# Editing a nanobody against a Bacteroidaceae acyltransferase

A lone phenylalanine stands out on one face of this Bacteroidaceae acyltransferase, among loops rich in charged residues and strands bearing aliphatic side chains. The binder is a 124-residue nanobody, numbered sequentially rather than by an antibody scheme.

Target: MLSYNTQGNQFKCHGFLLHTSIKIRGKNNQLIIGKGVKINNAKIVISGTNNKLIIHENVVFHEGGRVKLEDEENLIEIGENSDFVDCFFAVSDCKSKVVIGRDCMFSAKIIIRNSDVHSILNEHNERINPARDTIIGDRVWVGYGVNILKGVHIGNDAVIGTQSVVAGDVFAGCVAVGNPAKVVKSGVHWCRERI

Starting design: QVQLQESGGGLVQAGDSLRLSCAASGRTDSIIYVGWFRQAPGKEREFVAGINLRTGSTHYADFVKGRFTISRDNVKNTVYLQMNSLKPEDTAVYYCAAEVLLPGYTRLYIDIYWGQGTQVTVSS

Co-folded model of the target and the binder:
């Protein structure tokens, strides 16, 4: 089901959507779905102003997922050939992004954030916990039930173990596990095959 | 687009200290993370320490055990690795690497730039 208003919102879909609802509200929001994309059983809600969701070629949402993209000037960009079993992208606040590279493999029950949502204020009533960009590189493997918190950087070829909470950065080629996730191995890469 | 040059390696004795430098040039404003890696002959390259240039957060491999400290000088676009209490097992070529967020033709992507390495040799 597609529901959107005409206030400068744009929807371009070159992919295939099955049992997926899309709602675009607000002003000047953009959803671009690339060629070969397959999205199954997902719910995509974009609201607010000047938000952008870009899903590049051959990305797959296998068994559901959710996108909540709201407020102002936020970006979600997902690189080609990445696949997601069941992921929740929770993106809000302003002028921030969640970027995921190409050829990633994300399992189910994963949550990815850029924001704490509510404000923490100093004694002058100024917010001190703004949104921070969450940046995930290429060929990243994220296990079942992982929470990726705001502002983290996960480098290329990294592996995040099941049920981890990623509250700090994980450098390229590292395996991280736990709550909070800590590096337990480095200098690795992974493949889908059981060899 | 980004070039990295390590310096500060050399021959030292066990227990000595050494400071490595990783000087970045080119599009340095696009660097998001700098890491130090090392590779001894016949061994795999392994992570030593890293620093997030956007937040200042630092991370260390377990074998460091407080002996090494990573830091930065944003004016000089240089990242340092202070290595104290060096052991013969620390003998390796040390590389710095930068993870850079770049605009591509169609999307943002992360690229990795490596320095050429600097030799650290710790004699017993």

All structures are computed, and each outcome comes from comparing modelled interfaces rather than from measurement. Edited residues belong to the binder, and the partners they contact belong to the target.

## Round 1: I110K

What does I110K do to binding?

Prediction: It impairs modelled binding. The edit puts a positive charge in place of a hydrophobic CDR3 side chain. Neither version settles into a reliable pose, so contacts cannot explain the decline. The starting design stays.

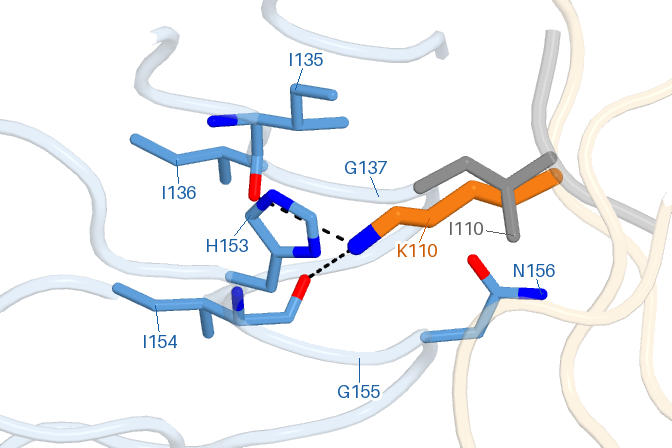
I110K near target I135, H153 and N156, with the old side chain gray, the new one orange and target residues blue. In every panel, a dashed line is a polar contact in that particular model; the text counts only contacts that most of the models share.

## Round 2: T106R

Would T106R be worth keeping?

Prediction: Yes, computed binding improves, and the edit is kept. With threonine here, the nanobody has no dependable placement. Arginine forms a salt bridge from CDR3 to target E57, suggesting that its reach and charge help anchor the loop.

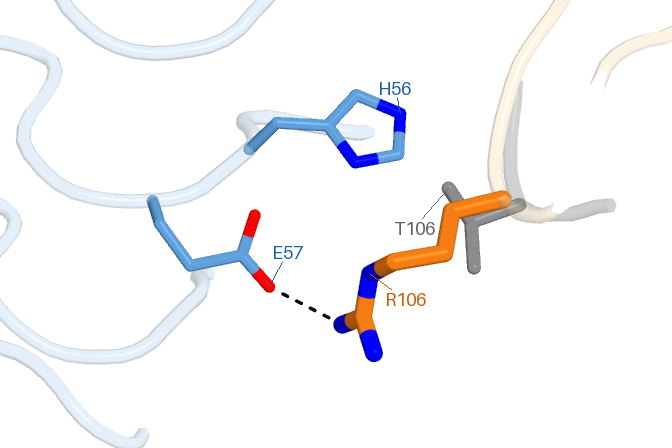
T106R beside target H56 and E57.

## Round 3: Y33M

Compared with the best design so far, does Y33M improve binding?

Prediction: Yes, predicted binding improves, and M33 carries forward. In CDR1, both side chains rest against target H153, D169 and F171, while binder H59 gains a hydrogen bond to D169. Flexible methionine may fit this surface more easily than a rigid ring.

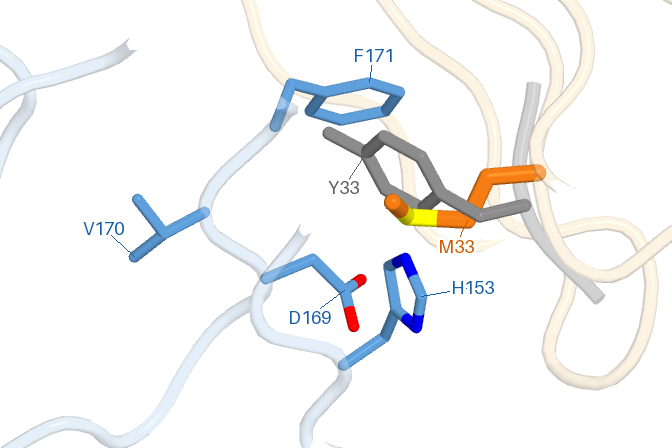
Y33M beside target H153, D169 and F171.

## Round 4: I32L+N52S

Does I32L+N52S undermine what the design already does well?

Prediction: No, it keeps pace, though it is not adopted. In CDR1, leucine retains the contact with target H153 but loses I135. In CDR2, serine preserves asparagine's hydrogen bond to target D169, so either small polar group seems adequate. Elsewhere, binder H59 and E99 lose hydrogen bonds while F47 and H59 gain packing, perhaps in compensation.

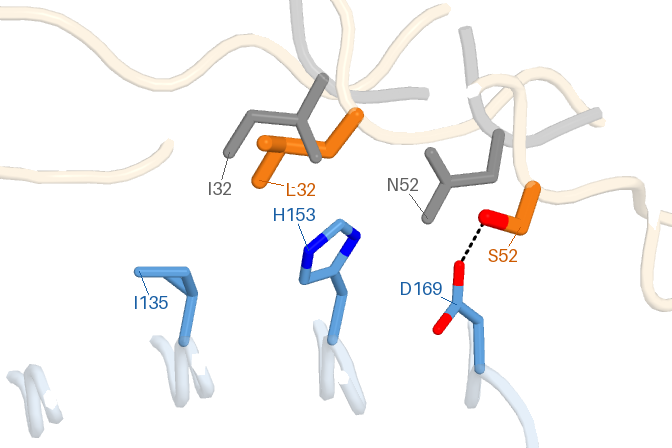
I32L+N52S with target I135, H153 and D169.

## Round 5: M33W+R106V+I110T

Does M33W+R106V+I110T weaken or strengthen the binder's grip?

Prediction: It greatly weakens the modelled grip and is discarded. Beforehand, M33 lies against target H153, D169 and F171, R106 pairs with E57, and I110 covers I135, G137 and H153. Afterwards, no reliable pose remains. Tryptophan's bulk, the missing charge and threonine's smaller hydrophobic surface could each contribute.

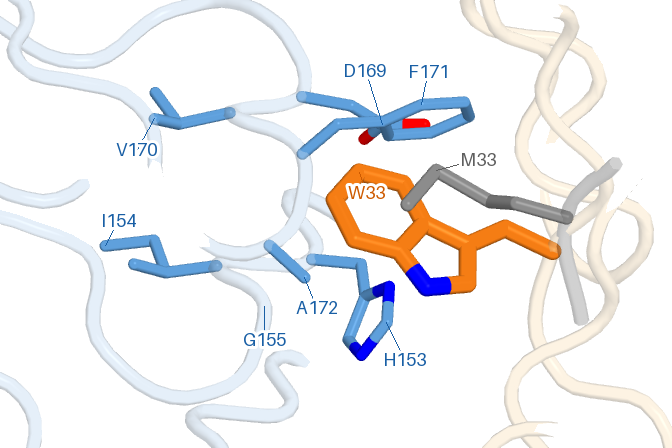
M33W near target H153, D169 and F171.

## Round 6: R54Q+I112D

What effect does R54Q+I112D have on binding?

Prediction: It greatly enhances predicted binding, and both edits stay. In CDR2, R54 only grazes target D133, whereas glutamine packs against it and hydrogen-bonds to its backbone. Removing a positive charge near target R132 may also help. In CDR3, aspartate trades isoleucine's faint contact with A172 for a hydrogen bond to N156.

Binder I32 also gains a backbone hydrogen bond to target H153, F37 meets C174, and E44 pairs with K185, although binder H59 and E99 lose bonds to D169 and H153. Neither edit can take sole credit.

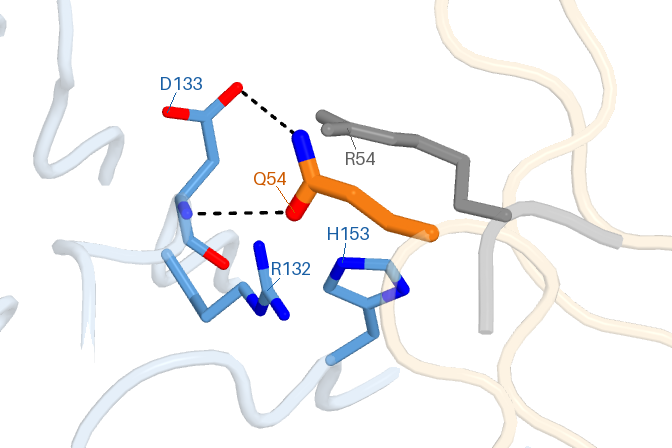
R54Q beside target R132, D133 and H153.

## Round 7: M33Y+E99A

If M33Y+E99A were adopted, would it benefit binding?

Prediction: No, computed binding declines, so the pair is dropped. Tyrosine gains a hydrogen bond to the backbone of target G155 but loses D169. Alanine in CDR3 gives up glutamate's packing against F171 and A172 and its bond to the A172 backbone. Binder I32 also loses contacts, hinting that the ring displaces its neighbour. That agrees with round 3, though the edits are not separated here.

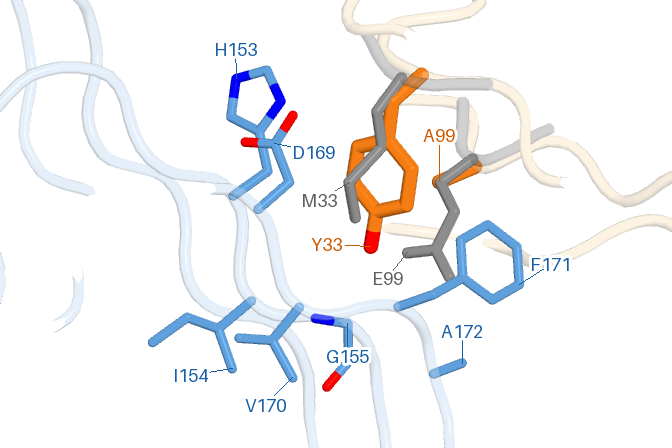
M33Y+E99A with target H153, G155, F171 and A172.

## Round 8: I32L+V100A

Does the I32L+V100A version bind better than the best design so far?

Prediction: Yes, it is expected to bind better, and both edits carry forward. L32 repeats isoleucine's packing against target I135 and H153 and its backbone bond to H153. Neither residue at CDR3 position 100 makes lasting contact with the target. The contacts leave this gain unexplained.

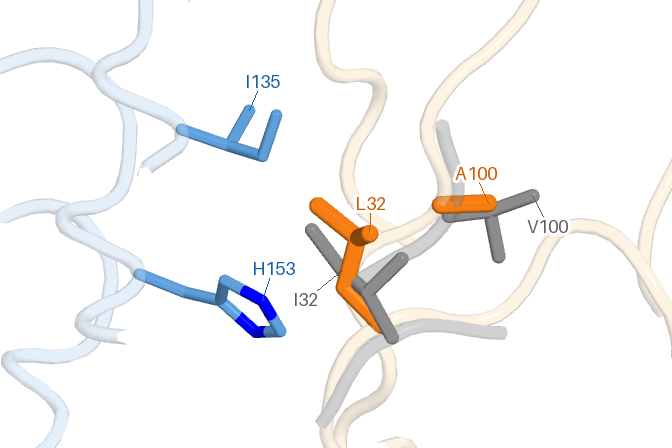
I32L+V100A with target I135 and H153.

## Round 9: P103R

Does P103R undermine the existing interface?

Prediction: No, it holds about level, and is left out. This CDR3 proline has no consistent partner, and arginine merely brushes target E77, apparently too lightly to profit from the opposite charge. Binder D62 loses its salt bridge to target K182.

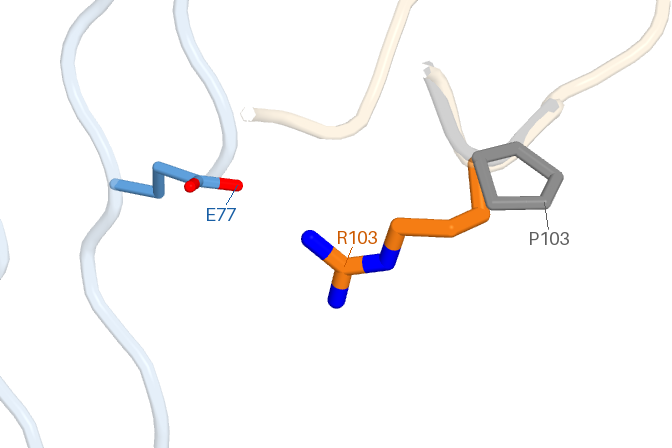
P103R beside target E77.

## Round 10: G35P+D112S

Does G35P+D112S tighten or loosen the hold on the target?

Prediction: It loosens the modelled hold and is set aside. Proline in CDR1 packs against target F171, which glycine hardly reaches, but serine loses aspartate's hydrogen bond to N156. Despite some new contacts elsewhere, binder F37, N52 and T55 each lose one. The missing bond, proline's backbone constraint, or both may be responsible.

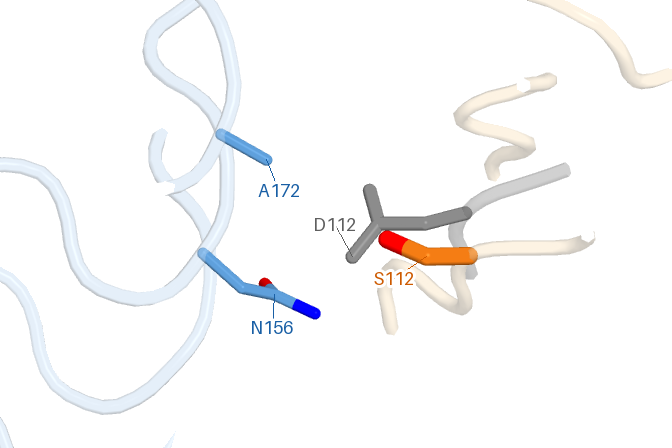
D112S beside target N156 and A172.

## Round 11: G50M+L108V

What does G50M+L108V do to binding?

Prediction: It severely impairs predicted binding, and neither edit stays. In CDR3, L108 lies against target K97 and V99 and bonds through its backbone to E77. Shorter valine only skims V99. In CDR2, methionine adds packing against D169 and F171 where glycine offers almost none, but binder F47 loses F171. Lost reach at 108 and crowding at 50 are both plausible causes.

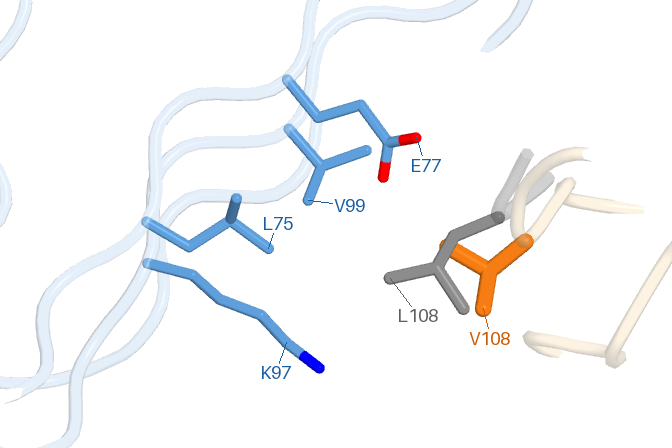
L108V with target E77, K97 and V99.

## Round 12: R107H+I110N

Would R107H+I110N be worth adopting?

Prediction: No, computed binding falls steeply, and the pair is rejected. In CDR3, R107 forms salt bridges with target E80 and D138, despite the nearby positive R102. Histidine, shorter and mostly neutral, rests against H56 and E77 without either bridge. N110 keeps the backbone bond to target N156 but loses isoleucine's contact with I135. Both losses probably matter.

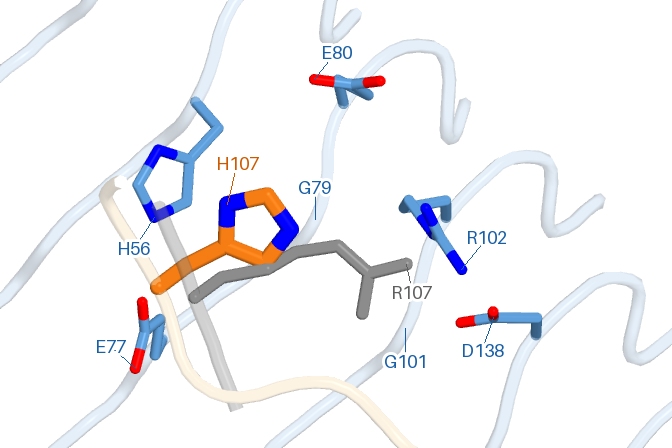
R107H among target H56, E77, E80, R102 and D138.

## Round 13: L32Y+I110L

Against the best design so far, does L32Y+I110L improve binding?

Prediction: No, modelled binding declines sharply, so both edits are dropped. Tyrosine keeps target I135 and hydrogen-bonds to D133, but forfeits leucine's packing and backbone bond with H153. L110 retains the N156 bond while shifting from I135 toward H153 and G155. Binder framework residues F37, F47 and D62 also lose contacts, suggesting that the new shapes disturb the wider fit.

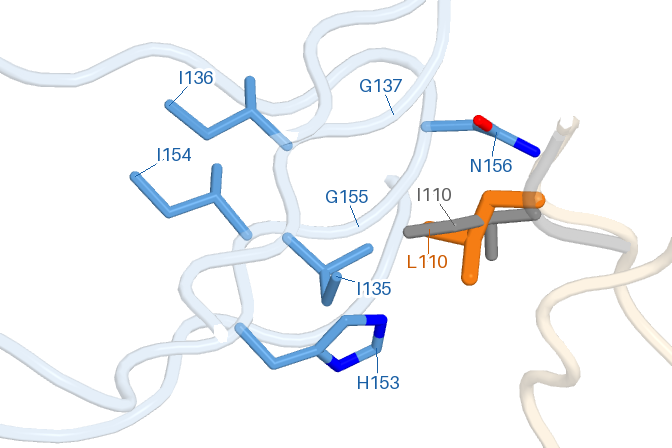
I110L with target I135, H153, G155 and N156.

## Round 14: I110M

Does I110M undercut what the design does well?

Prediction: No, it keeps pace, and I110 remains. Methionine preserves the contacts with target I135, G137 and N156 and adds I154 and G155, while binder D62 loses its salt bridge. A flexible hydrophobic chain seems tolerated here, with no evident reward for extra reach.

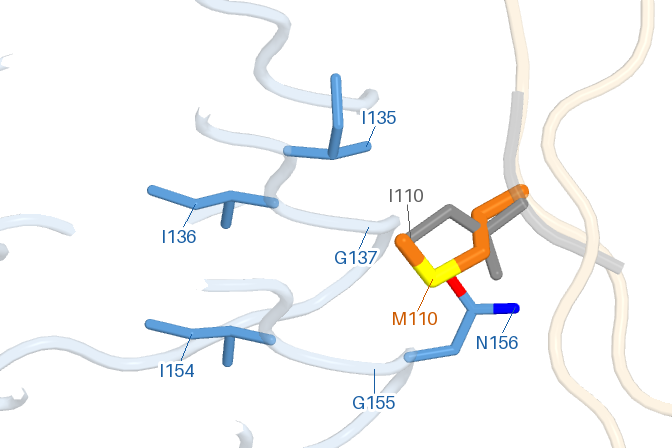
I110M with target I135, G137, I154 and N156.

## Round 15: T55G+E99A+P103R

Does T55G+E99A+P103R weaken or strengthen the grip?

Prediction: It strengthens the predicted grip, and all three edits are kept. Glycine in CDR2 gives up most of threonine's contact with target R132, and A99 lets go of F171 and A172. However, R103 makes a salt bridge with E77 that proline cannot, and binder I110 gains packing against N156. Since P103R alone changes little in round 9, its companions may let the loops settle so that the bridge forms.

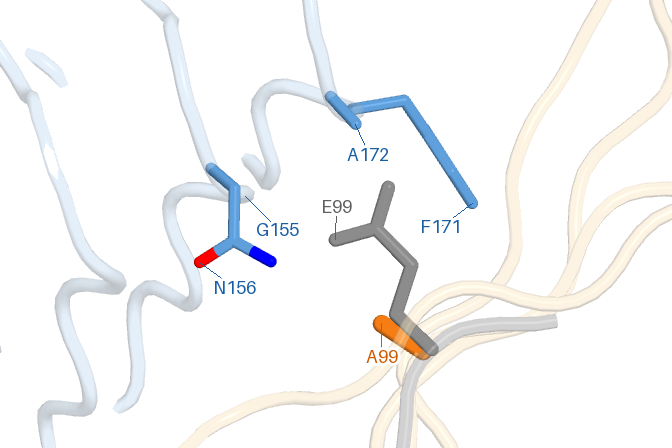
E99A near target N156, F171 and A172.

## The resulting design

The best design overall comes from round 15 and carries I32L+Y33M+R54Q+T55G+E99A+V100A+P103R+T106R+I112D. It is predicted to bind far better than the start, with a confidently modelled interface.

Final design: QVQLQESGGGLVQAGDSLRLSCAASGRTDSILMVGWFRQAPGKEREFVAGINLQGGSTHYADFVKGRFTISRDNVKNTVYLQMNSLKPEDTAVYYCAAAALLRGYRRLYIDDYWGQGTQVTVSS

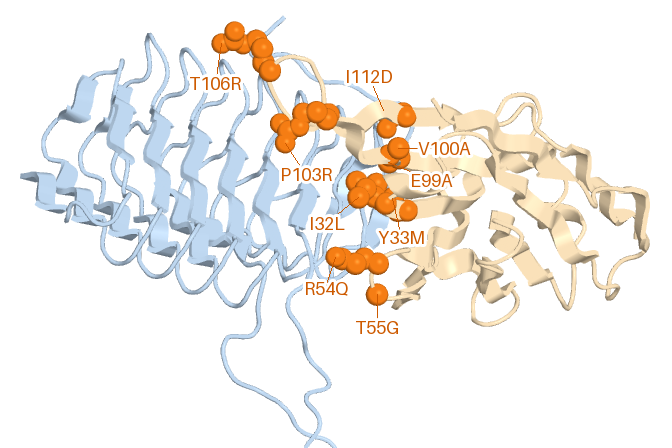
The final complex, with the target pale blue, the binder pale orange and side chains that differ from the start as orange spheres.

## What this target wants

The predictions favor a hydrophobic core over target I135, H153 and F171. The binder supplies it with leucine or isoleucine at 32, methionine at 33, and isoleucine or methionine at 110, supported by framework F37 and F47.

Around that core, they favor CDR3 arginines facing target acids: R103 with E77, R106 with E57, and R107 with E80 and D138. Binder L108 reaches target K97 and V99. Polar side chains supply hydrogen bonds, with binder N52 and H59 engaging D169, neutral Q54 the D133 backbone, and D112 engaging N156.

The predictions disfavor lysine at binder position 110 and tyrosine at 33. Evidence from combined edits, which is less certain, also argues against tryptophan at 33, tyrosine at 32, small polar residues at 110, proline at 35, bulk at 50, and shortening R106, R107, L108 or D112.